# Replacements in a nanobody against a Bombilactobacillus DUF177 domain-containing protein

Target sequence: MLVYTTAQLEKYRKHPLTIQQTLNLEKDLQQRDAQIIAVKPVTVNGTLGWEKGLIYSQLSIKTQLTYPSTRSFEPVVLPINIDVQEFYSSDLNTNNDTDSQPEELIIPLENEQLDLQSVIEDNILLSIPSQVLTTEEQAKGTMPSGKEWTVISEDQYQKNRKQAGNSQWDKLKELLPPDDE

Starting nanobody: EVQLLESGGGLVQPGGSLRLSCAASGFLFSFFPMSWVRQAPGKGPEWVSGISANGGSTYYADSVQGRFTISRDNSKNTLYLQMNSLRAEDTAVYYCARARIFLIVGPYGIVNLESRGQGTLVTVSS

Modelled complex:
């Protein structure tokens, strides 16, 4: 478990903490998305520290995730490679209208803690495409060969990231009638 | 203010090579992943290559895999693209772009490309 209090992070103001770990997150990820069939060990490399009064993380996350095709439910192996930089605020109304202009995404910390495992899980879940297709299914569609890229805004990323870990109950609420009827 | 200045484009024959450079300023270059994106005349932008913030991971579109090499020098705030075995279909304006996020999943990728330079033209013509 990679949870750091803001007090613990103070000692990394001059020398960032190097993150180099392999995590077994299969059960944790399956609890958040029950459609996940398998997750290989998650390799995480990066740094955690301070820059210009903000806490930052700089992570490279690699794994392999097996997920059912959205068309046929056949298992699809998805190699996952994530490179992400995030900035966090330990608090509040600091006079932070310095250089942290609108182009920087700042995530408020809850309970004065940075839960790095949640950051990793959120980004893995965010990476799962809305359509997951086998190689055969891709060949039958109009999909071009090679990688397809989606460009997202920083605001959209922040919304997607905040929702990635807690939408299971929200999905159920949309489908369930409120009472016995 | 984020500033990205591409250079190194030009006219080259098929099979030739070019090396593109991107000088970055106005942000903490070493903290961000970077990408190369290209746009051929009359077409939409196409992602070409990406590199992690520390340079430890590199990624390529299938169309350039094995021919192009992305690299960075964080001490000089500079991103590079070495392009070998150039083909006519590589003709495009090439942009370097700051990315905060790369999410590469099988044949799919998600990237933030809100900051890019003005581009440098590469023409591959016999």
């Amino acid at each position: 478990m990679l949870v750091y209090t803001t007090a613990q992070l103070e000692k990394y103001r001059k020398h960032p903490l190097t993150i180099q770990q392999t995590l077994n997150l299969e059960k944790d990820l399956q609890q958040r998305d029950a459609q996940i069939i398998a997750v290989k060990p998650v390799t995480v490399n990066g740094t955690l520290g301070w820059e210009k009064g903000l806490i930052y993380s700089q992570l490279s996350i690699k794994t392999q995730l097996t997920y059912p095709s959205t068309r046929s439910f056949e298992p699809v192996v998805l190699p996952i490679n994530i490179d992400v930089q995030e900035f966090y605020s330990s608090d509040l109304n600091t006079n932070n209208d310095t250089d942290s202009q609108p182009e920087e995404l700042i995530i408020p910390l809850e309970n004065e803690q940075l839960d790095l495992q949640s950051v990793i899980e959120d980004n893995i879940l965010l990476s799962i495409p809305s359509q997951v297709l086998t190689t055969e299914e891709q060949a039958k569609g109009t999909m071009p060969s090679g990688k397809e890229w989606t460009v997202i805004s920083e605001d959209q990323y922040q919304k997607n990231r905040k929702q990635a870990g807690n939408s299971q109950w929200d999905k159920l609420k949309e489908l369930l009638p409120p009472d016995d009827e | 203010e984020v500033q990205l200045l591409e250079s190194g484009g030009g006219l080259v024959q098929p099979g030739g090579s070019l090396r593109l450079s991107c000088a970055a300023s106005g942000f903490l270059f070493s903290f961000f992943p970077m990408s190369w994106v290209r746009q051929a005349p009359g077409k939409g932008p196409e992602w070409v290559s990406g590199i992690s913030a520390n340079g430890g991971s590199t990624y390529y579109a299938d169309s350039v895999q094995g021919r192009f090499t992305i690299s960075r020098d964080n001490s000089k705030n500079t991103l590079y693209l070495q392009m070998n075995s150039l083909r006519a279909e590589d003709t495009a304006v090439y942009y370097c772009a700051r990315a905060r996020i790369f999410l590469i999943v099988g044949p799919y990728g998600i990237v933030n490309l809100e900051s890019r330079g003005q581009g440098t033209l590469v023409t591959v013509s016999s």

The nanobody's CDR3 pairs backbone to backbone with two target strands, one through P79, N81, D83 and Q85, the other through E148, T150 and I152. CDR1 lies against target Y56 and F87, and CDR2 sits near target D83. Numbering is sequential along each chain, not by an antibody scheme.

All structures and outcomes here are computed predictions, untested by experiment. Every replacement is in the nanobody, and each design is compared with the best so far, called the working design.

## L103I and N112V

Do L103I and N112V leave binding intact?

Prediction: Yes, and they improve it. In CDR3, I103 keeps leucine's contacts with target I82 and S127 but loses L126. N112 only grazes the target, whereas V112 rests against its I152, E154 and Y157. That added packing may explain the gain, though neither replacement is tested alone. Both enter the working design.

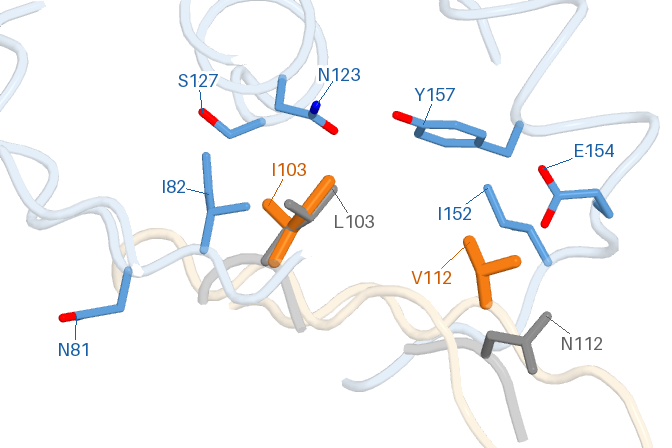
L103I and N112V near target I82, S127, I152 and Y157, with old side chains gray, new ones orange and target residues blue. Each close-up shows one of several predicted models, with close polar atoms joined by dashes; a bond that most other predictions lack is treated as absent in the text.

## R100K and I103V

True or false: R100K with I103V would boost affinity.

Prediction: False; expected affinity drops sharply. R100 in CDR3 forms salt bridges with target E86 and E154, while lysine keeps only the latter. V103 touches the same residues as isoleucine. Shorter reach at either position may be responsible.

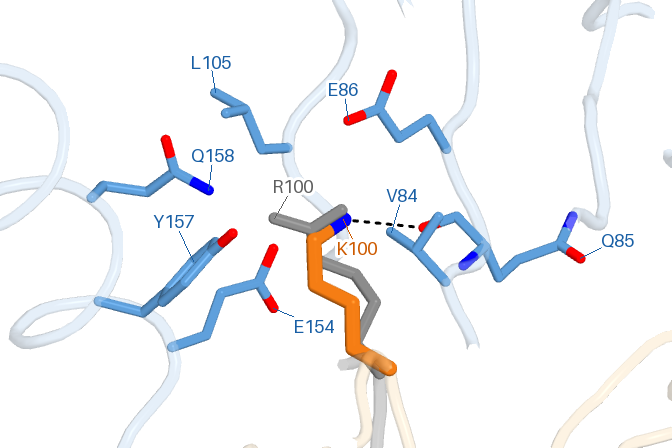
R100K beside target Q85, E86 and E154.

## R100N and G109H

Do R100N and G109H compromise binding relative to the working design?

Prediction: Yes, severely. Neutral N100 hydrogen-bonds to target E154 but forms neither salt bridge. Further along CDR3, H109 leans on target K147 and W149 and loses glycine's backbone bond to E148. Either loss could outweigh the new contacts.

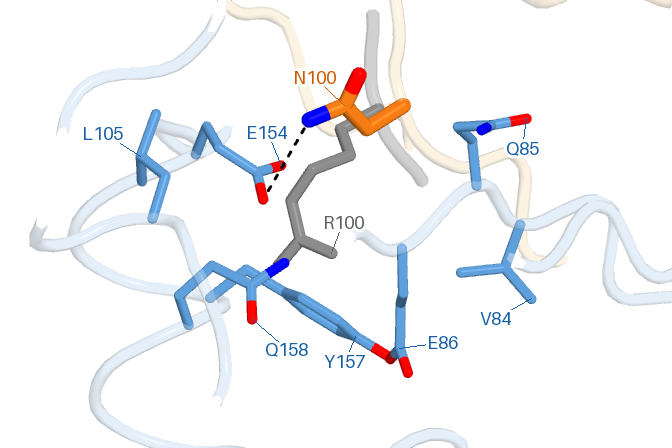
R100N with target Q85, E86 and E154.

## Y59D, Y108T and S115T

Do Y59D, Y108T and S115T weaken the interaction?

Prediction: No, the modelled interaction tightens greatly. In CDR2, D59 trades tyrosine's hydrogen bond to target D83 for a salt bridge with K147 and a hydrogen bond to W149. In CDR3, T108 keeps target P129 and adds E148, while T115 brushes target E103 where serine has no steady partner. The new charge pair is a plausible contributor, but it is not isolated. All three carry forward.

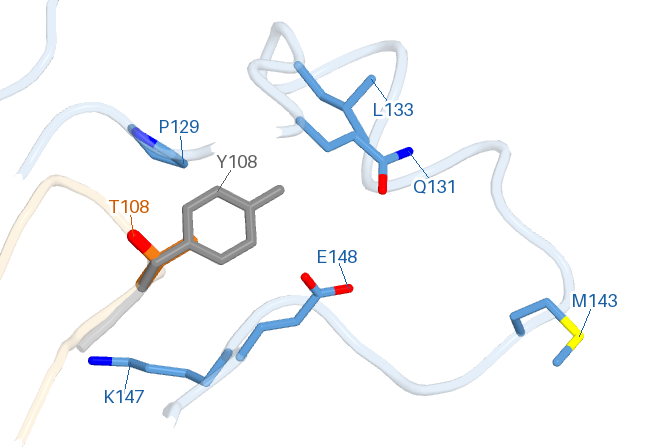
Y108T near target P129, M143 and E148.

## I104S and V111W

Do I104S and V111W leave binding intact?

Prediction: No, they badly impair it. Both CDR3 positions keep their backbone bonds, but the small S104 loses isoleucine's contact with target W149, and the bulky W111 loses valine's with target V151. Strand pairing seems to need well-fitted side chains too.

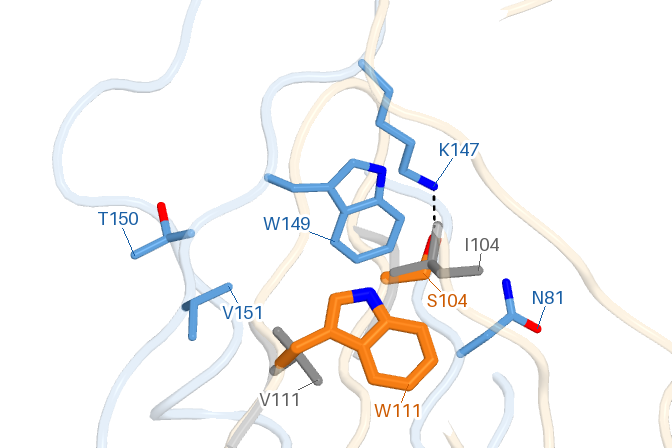
I104S and V111W around target N81, W149 and V151.

## I101L and G109S

True or false: I101L with G109S would raise affinity.

Prediction: False; computed affinity falls steeply. In CDR3, L101 still meets target V84 and Y157, and S109 keeps glycine's backbone bonds, so local contacts do not explain it. Elsewhere, nanobody D59 loses target W149 and framework W47 loses target V151, suggesting a shift along that strand.

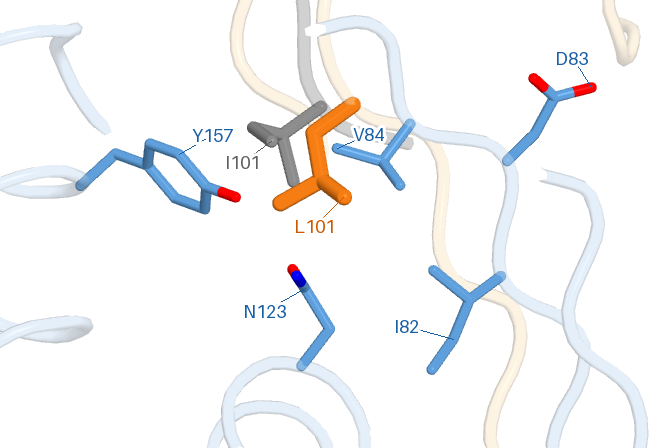
I101L beside target V84 and Y157.

## F102M, I103L and T115A

Do F102M, I103L and T115A compromise binding?

Prediction: Yes, heavily. In the working design's CDR3, F102 lies against target W149, I103 meets target I82 and S127, and T115 is peripheral. The variant cannot be placed reliably, so lost aromatic packing is only a possible cause.

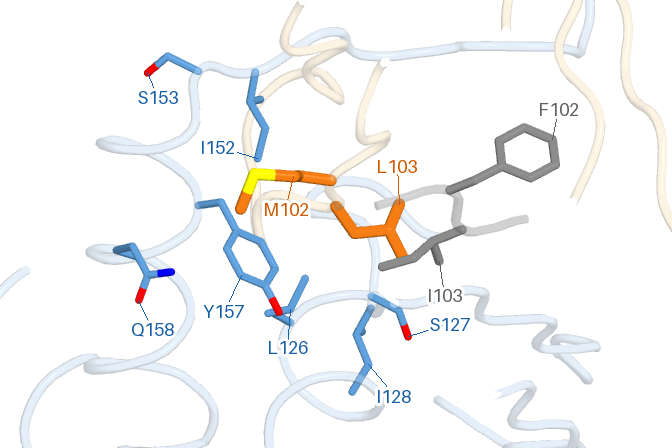
F102M and I103L laid onto the working design's pose, near target L126, S127 and Y157.

## T108N, G109S and V112T

Do T108N, G109S and V112T weaken the interaction?

Prediction: Yes, by a wide margin. N108 scarcely reaches target P129 and E148, which threonine contacts. Polar T112 keeps target I152 but loses E154 and Y157. S109 adds contact with target W149 while nanobody D59 loses it, as in the earlier G109S design, hinting that a side chain here disturbs the neighbouring packing.

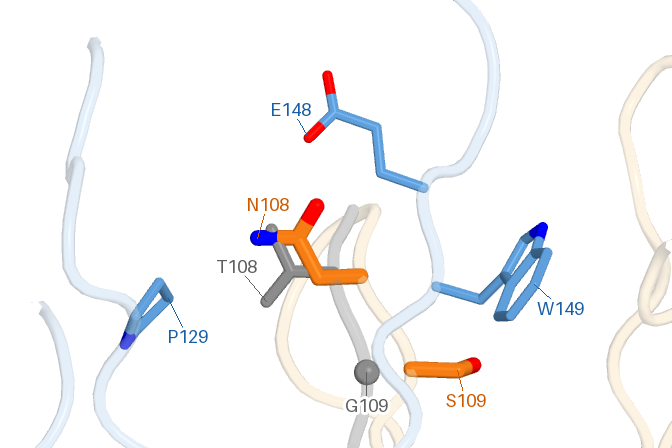
T108N and G109S with target P129, E148 and W149.

## I103W and V112N

Do I103W and V112N leave binding intact?

Prediction: No, it suffers greatly. W103 adds target L126 and Y157 to isoleucine's contacts. N112 exchanges valine's packing against target E154 and Y157 for a hydrogen bond to E154, and nanobody R100 loses its bridge to target E86. The larger ring apparently does not compensate and may crowd the site.

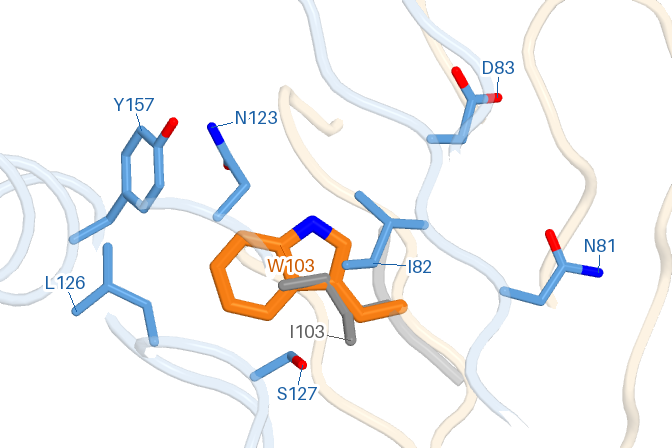
I103W among target I82, L126, S127 and Y157.

## I104R, G109E and V111Y

True or false: I104R, G109E and V111Y would boost affinity.

Prediction: False; expected affinity is far lower. Nanobody I104 and V111 both rest on target W149, and G109 pairs with the same strand. Charge and bulk may suit this patch poorly, but the new contacts are too uncertain to tell.

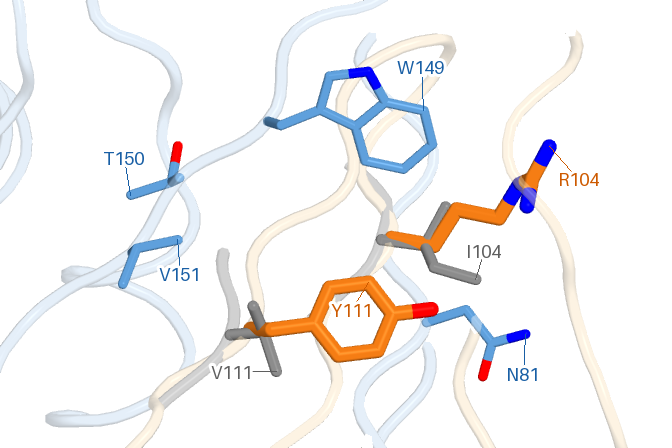
I104R and V111Y near target N81, W149 and V151.

## A53L, R98T and R100S

Do A53L, R98T and R100S compromise binding?

Prediction: Yes, severely. The backbone of A53 in CDR2 bonds to target D83, while CDR3's R98 and R100 bridge to target E104, E86 and E154. No dependable arrangement emerges for the variant, though removing positive charge beside this acidic surface is probably costly.

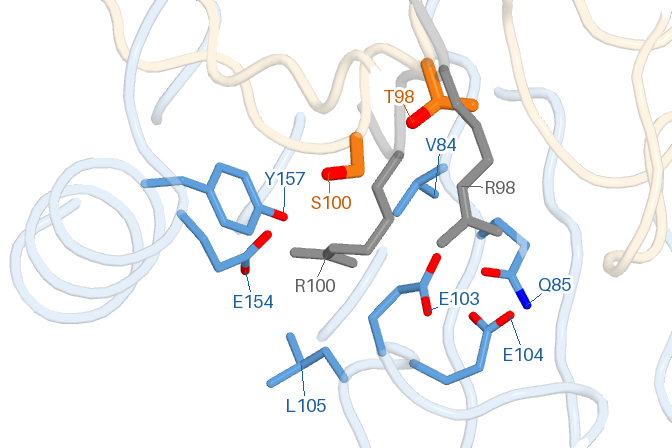
R98T and R100S overlaid on the working design's pose, near target E104 and E154.

## S52N, R100Y and P107Q

Do S52N, R100Y and P107Q weaken the interaction?

Prediction: Yes, greatly. S52 in CDR2 touches target D83, and P107 in CDR3 meets target Q138 and E148. Losing proline's rigidity or arginine's charge could matter, but the variant's position on the target is unresolved.

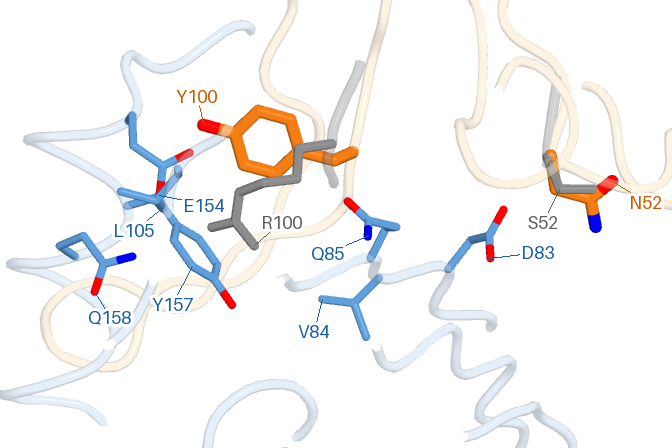
S52N and R100Y laid onto the working design's pose, beside target D83, Q85 and E154.

## D59Y, I101Q and I104K

Do D59Y, I101Q and I104K leave binding intact?

Prediction: No, they strongly impair it. Y59 regains the hydrogen bond to target D83 but gives up the K147 salt bridge. Q101 adds hydrogen bonds to target N123 and Y157, and K104 keeps isoleucine's contacts. The missing bridge and the cost of burying polar groups are both plausible causes.

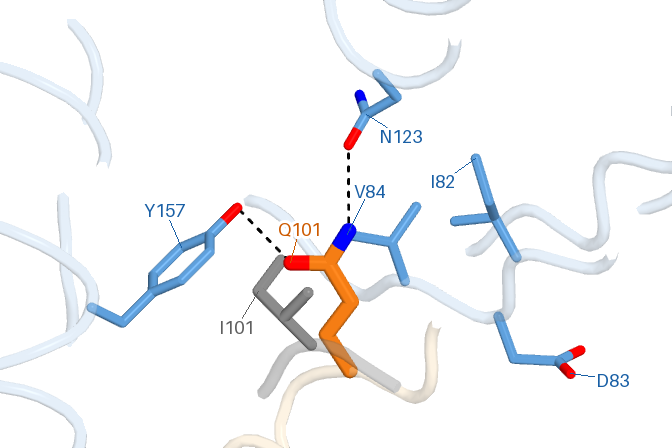
I101Q with target V84, N123 and Y157.

## F31W, D59P and R100G

True or false: F31W, D59P and R100G would increase affinity.

Prediction: False; computed affinity plunges. F31W enlarges the CDR1 ring that touches target Y56. The other replacements remove the charges paired with target K147, E86 and E154, a likely penalty, although there is no trustworthy structure to check.

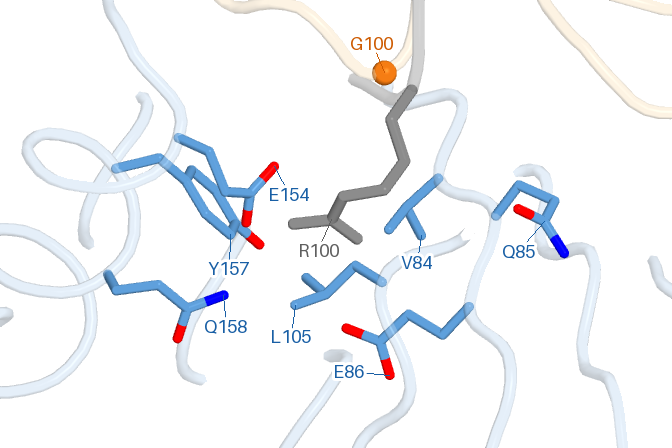
R100G overlaid on the working design's pose, near target E86 and E154.

## V105L and V112Y

Do V105L and V112Y compromise binding?

Prediction: Yes, badly. V105 in CDR3 nestles among target L78, I80, S127 and P129, while V112 fits against target I152, E154 and Y157. Larger side chains may overfill either site, but their placement is uncertain.

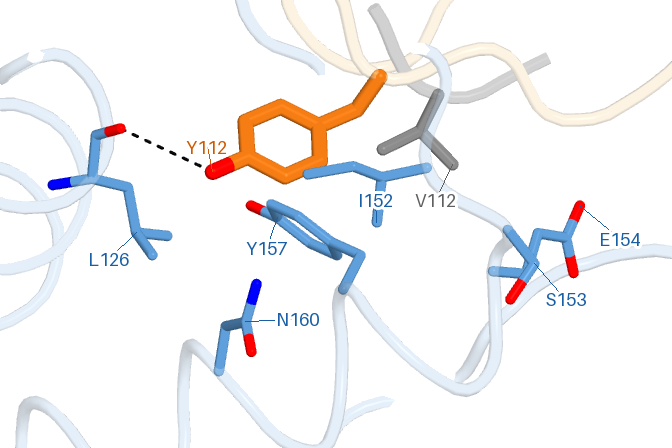
V112Y beside target I152, E154 and Y157.

## F31I and I104T

Do F31I and I104T weaken the interaction?

Prediction: No, it is essentially unaffected. I31 keeps phenylalanine's contact with target Y56 and adds Q58 and Q85. T104, beta-branched like isoleucine, preserves the contacts with target N81 and W149. The replacements may be neutral or may offset each other, and the working design stays unchanged.

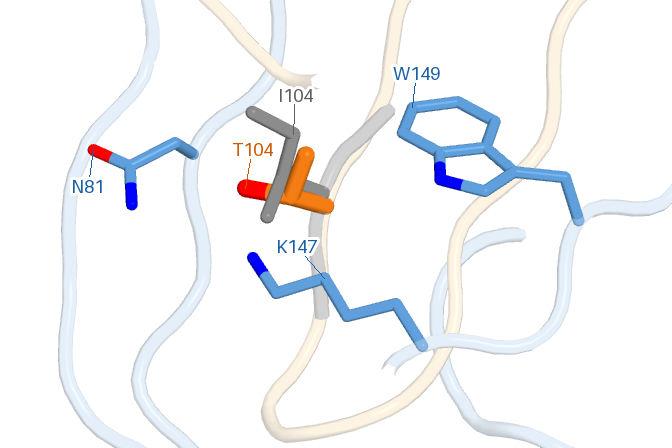
I104T near target N81, K147 and W149.

## F31I and T108Y

Do F31I and T108Y leave binding intact?

Prediction: Yes, and they strengthen it. I31 again adds target Q58 and Q85. Y108 keeps threonine's contacts, reaches target M143 and hydrogen-bonds to the backbone of target Q131. Comparison with the preceding design suggests that tyrosine's reach helps, although position 104 also differs. Both replacements carry forward.

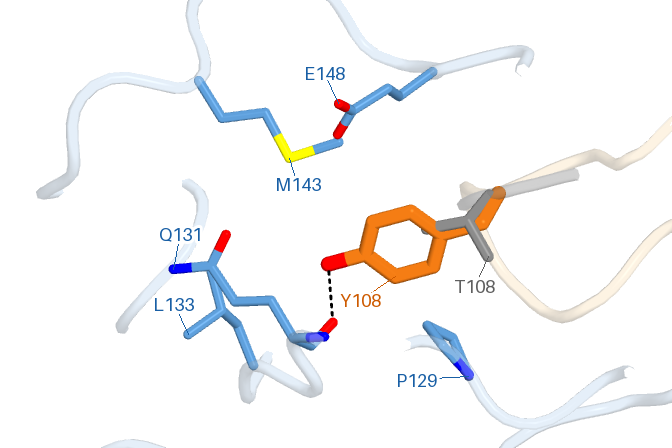
T108Y among target P129, Q131, M143 and E148.

## I31N and V105Y

True or false: I31N with V105Y would boost affinity.

Prediction: False; expected affinity drops sharply. N31 puts a polar amide where isoleucine meets target Y56, and Y105 brings a large ring to valine's niche by target L78 and I80. Crowding is plausible, but the modelled complex is too uncertain to confirm it.

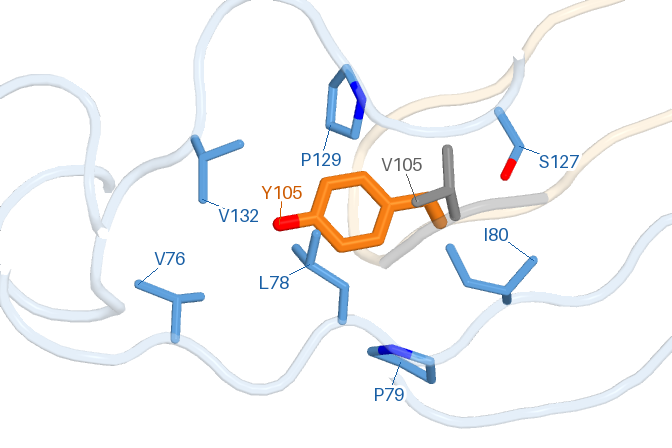
V105Y near target L78, I80, S127 and P129.

## The best design and what the target favors

Best design: EVQLLESGGGLVQPGGSLRLSCAASGFLFSIFPMSWVRQAPGKGPEWVSGISANGGSTDYADSVQGRFTISRDNSKNTLYLQMNSLRAEDTAVYYCARARIFIIVGPYGIVVLETRGQGTLVTVSS

It carries F31I, Y59D, L103I, N112V and S115T, with position 108 back at tyrosine, and is predicted to bind far better than the start.

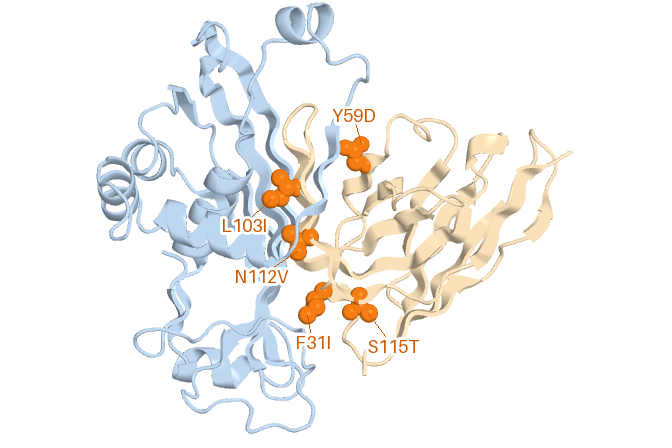
The final complex, with the target pale blue, the nanobody pale orange and side chains that differ from the start as orange spheres.

The predictions favor a CDR3 that pairs with both target strands and packs through compact, branched side chains: isoleucine at 101, 103 and 104, and valine at 105, 111 and 112. Threonine appears tolerable at 104 alongside I31. The best design also sets F102 against target W149, Y108 against target P129 and M143, and I31 against target Y56.

Around this core, the predictions favor complementary charges: nanobody D59 for target K147, R98 for target E104, and R100 for target E86 and E154. They argue against replacing nanobody R100, adding a side chain at G109, or enlarging the valines at 105, 111 and 112. Because the replacements come in groups, each single-position preference remains an inference.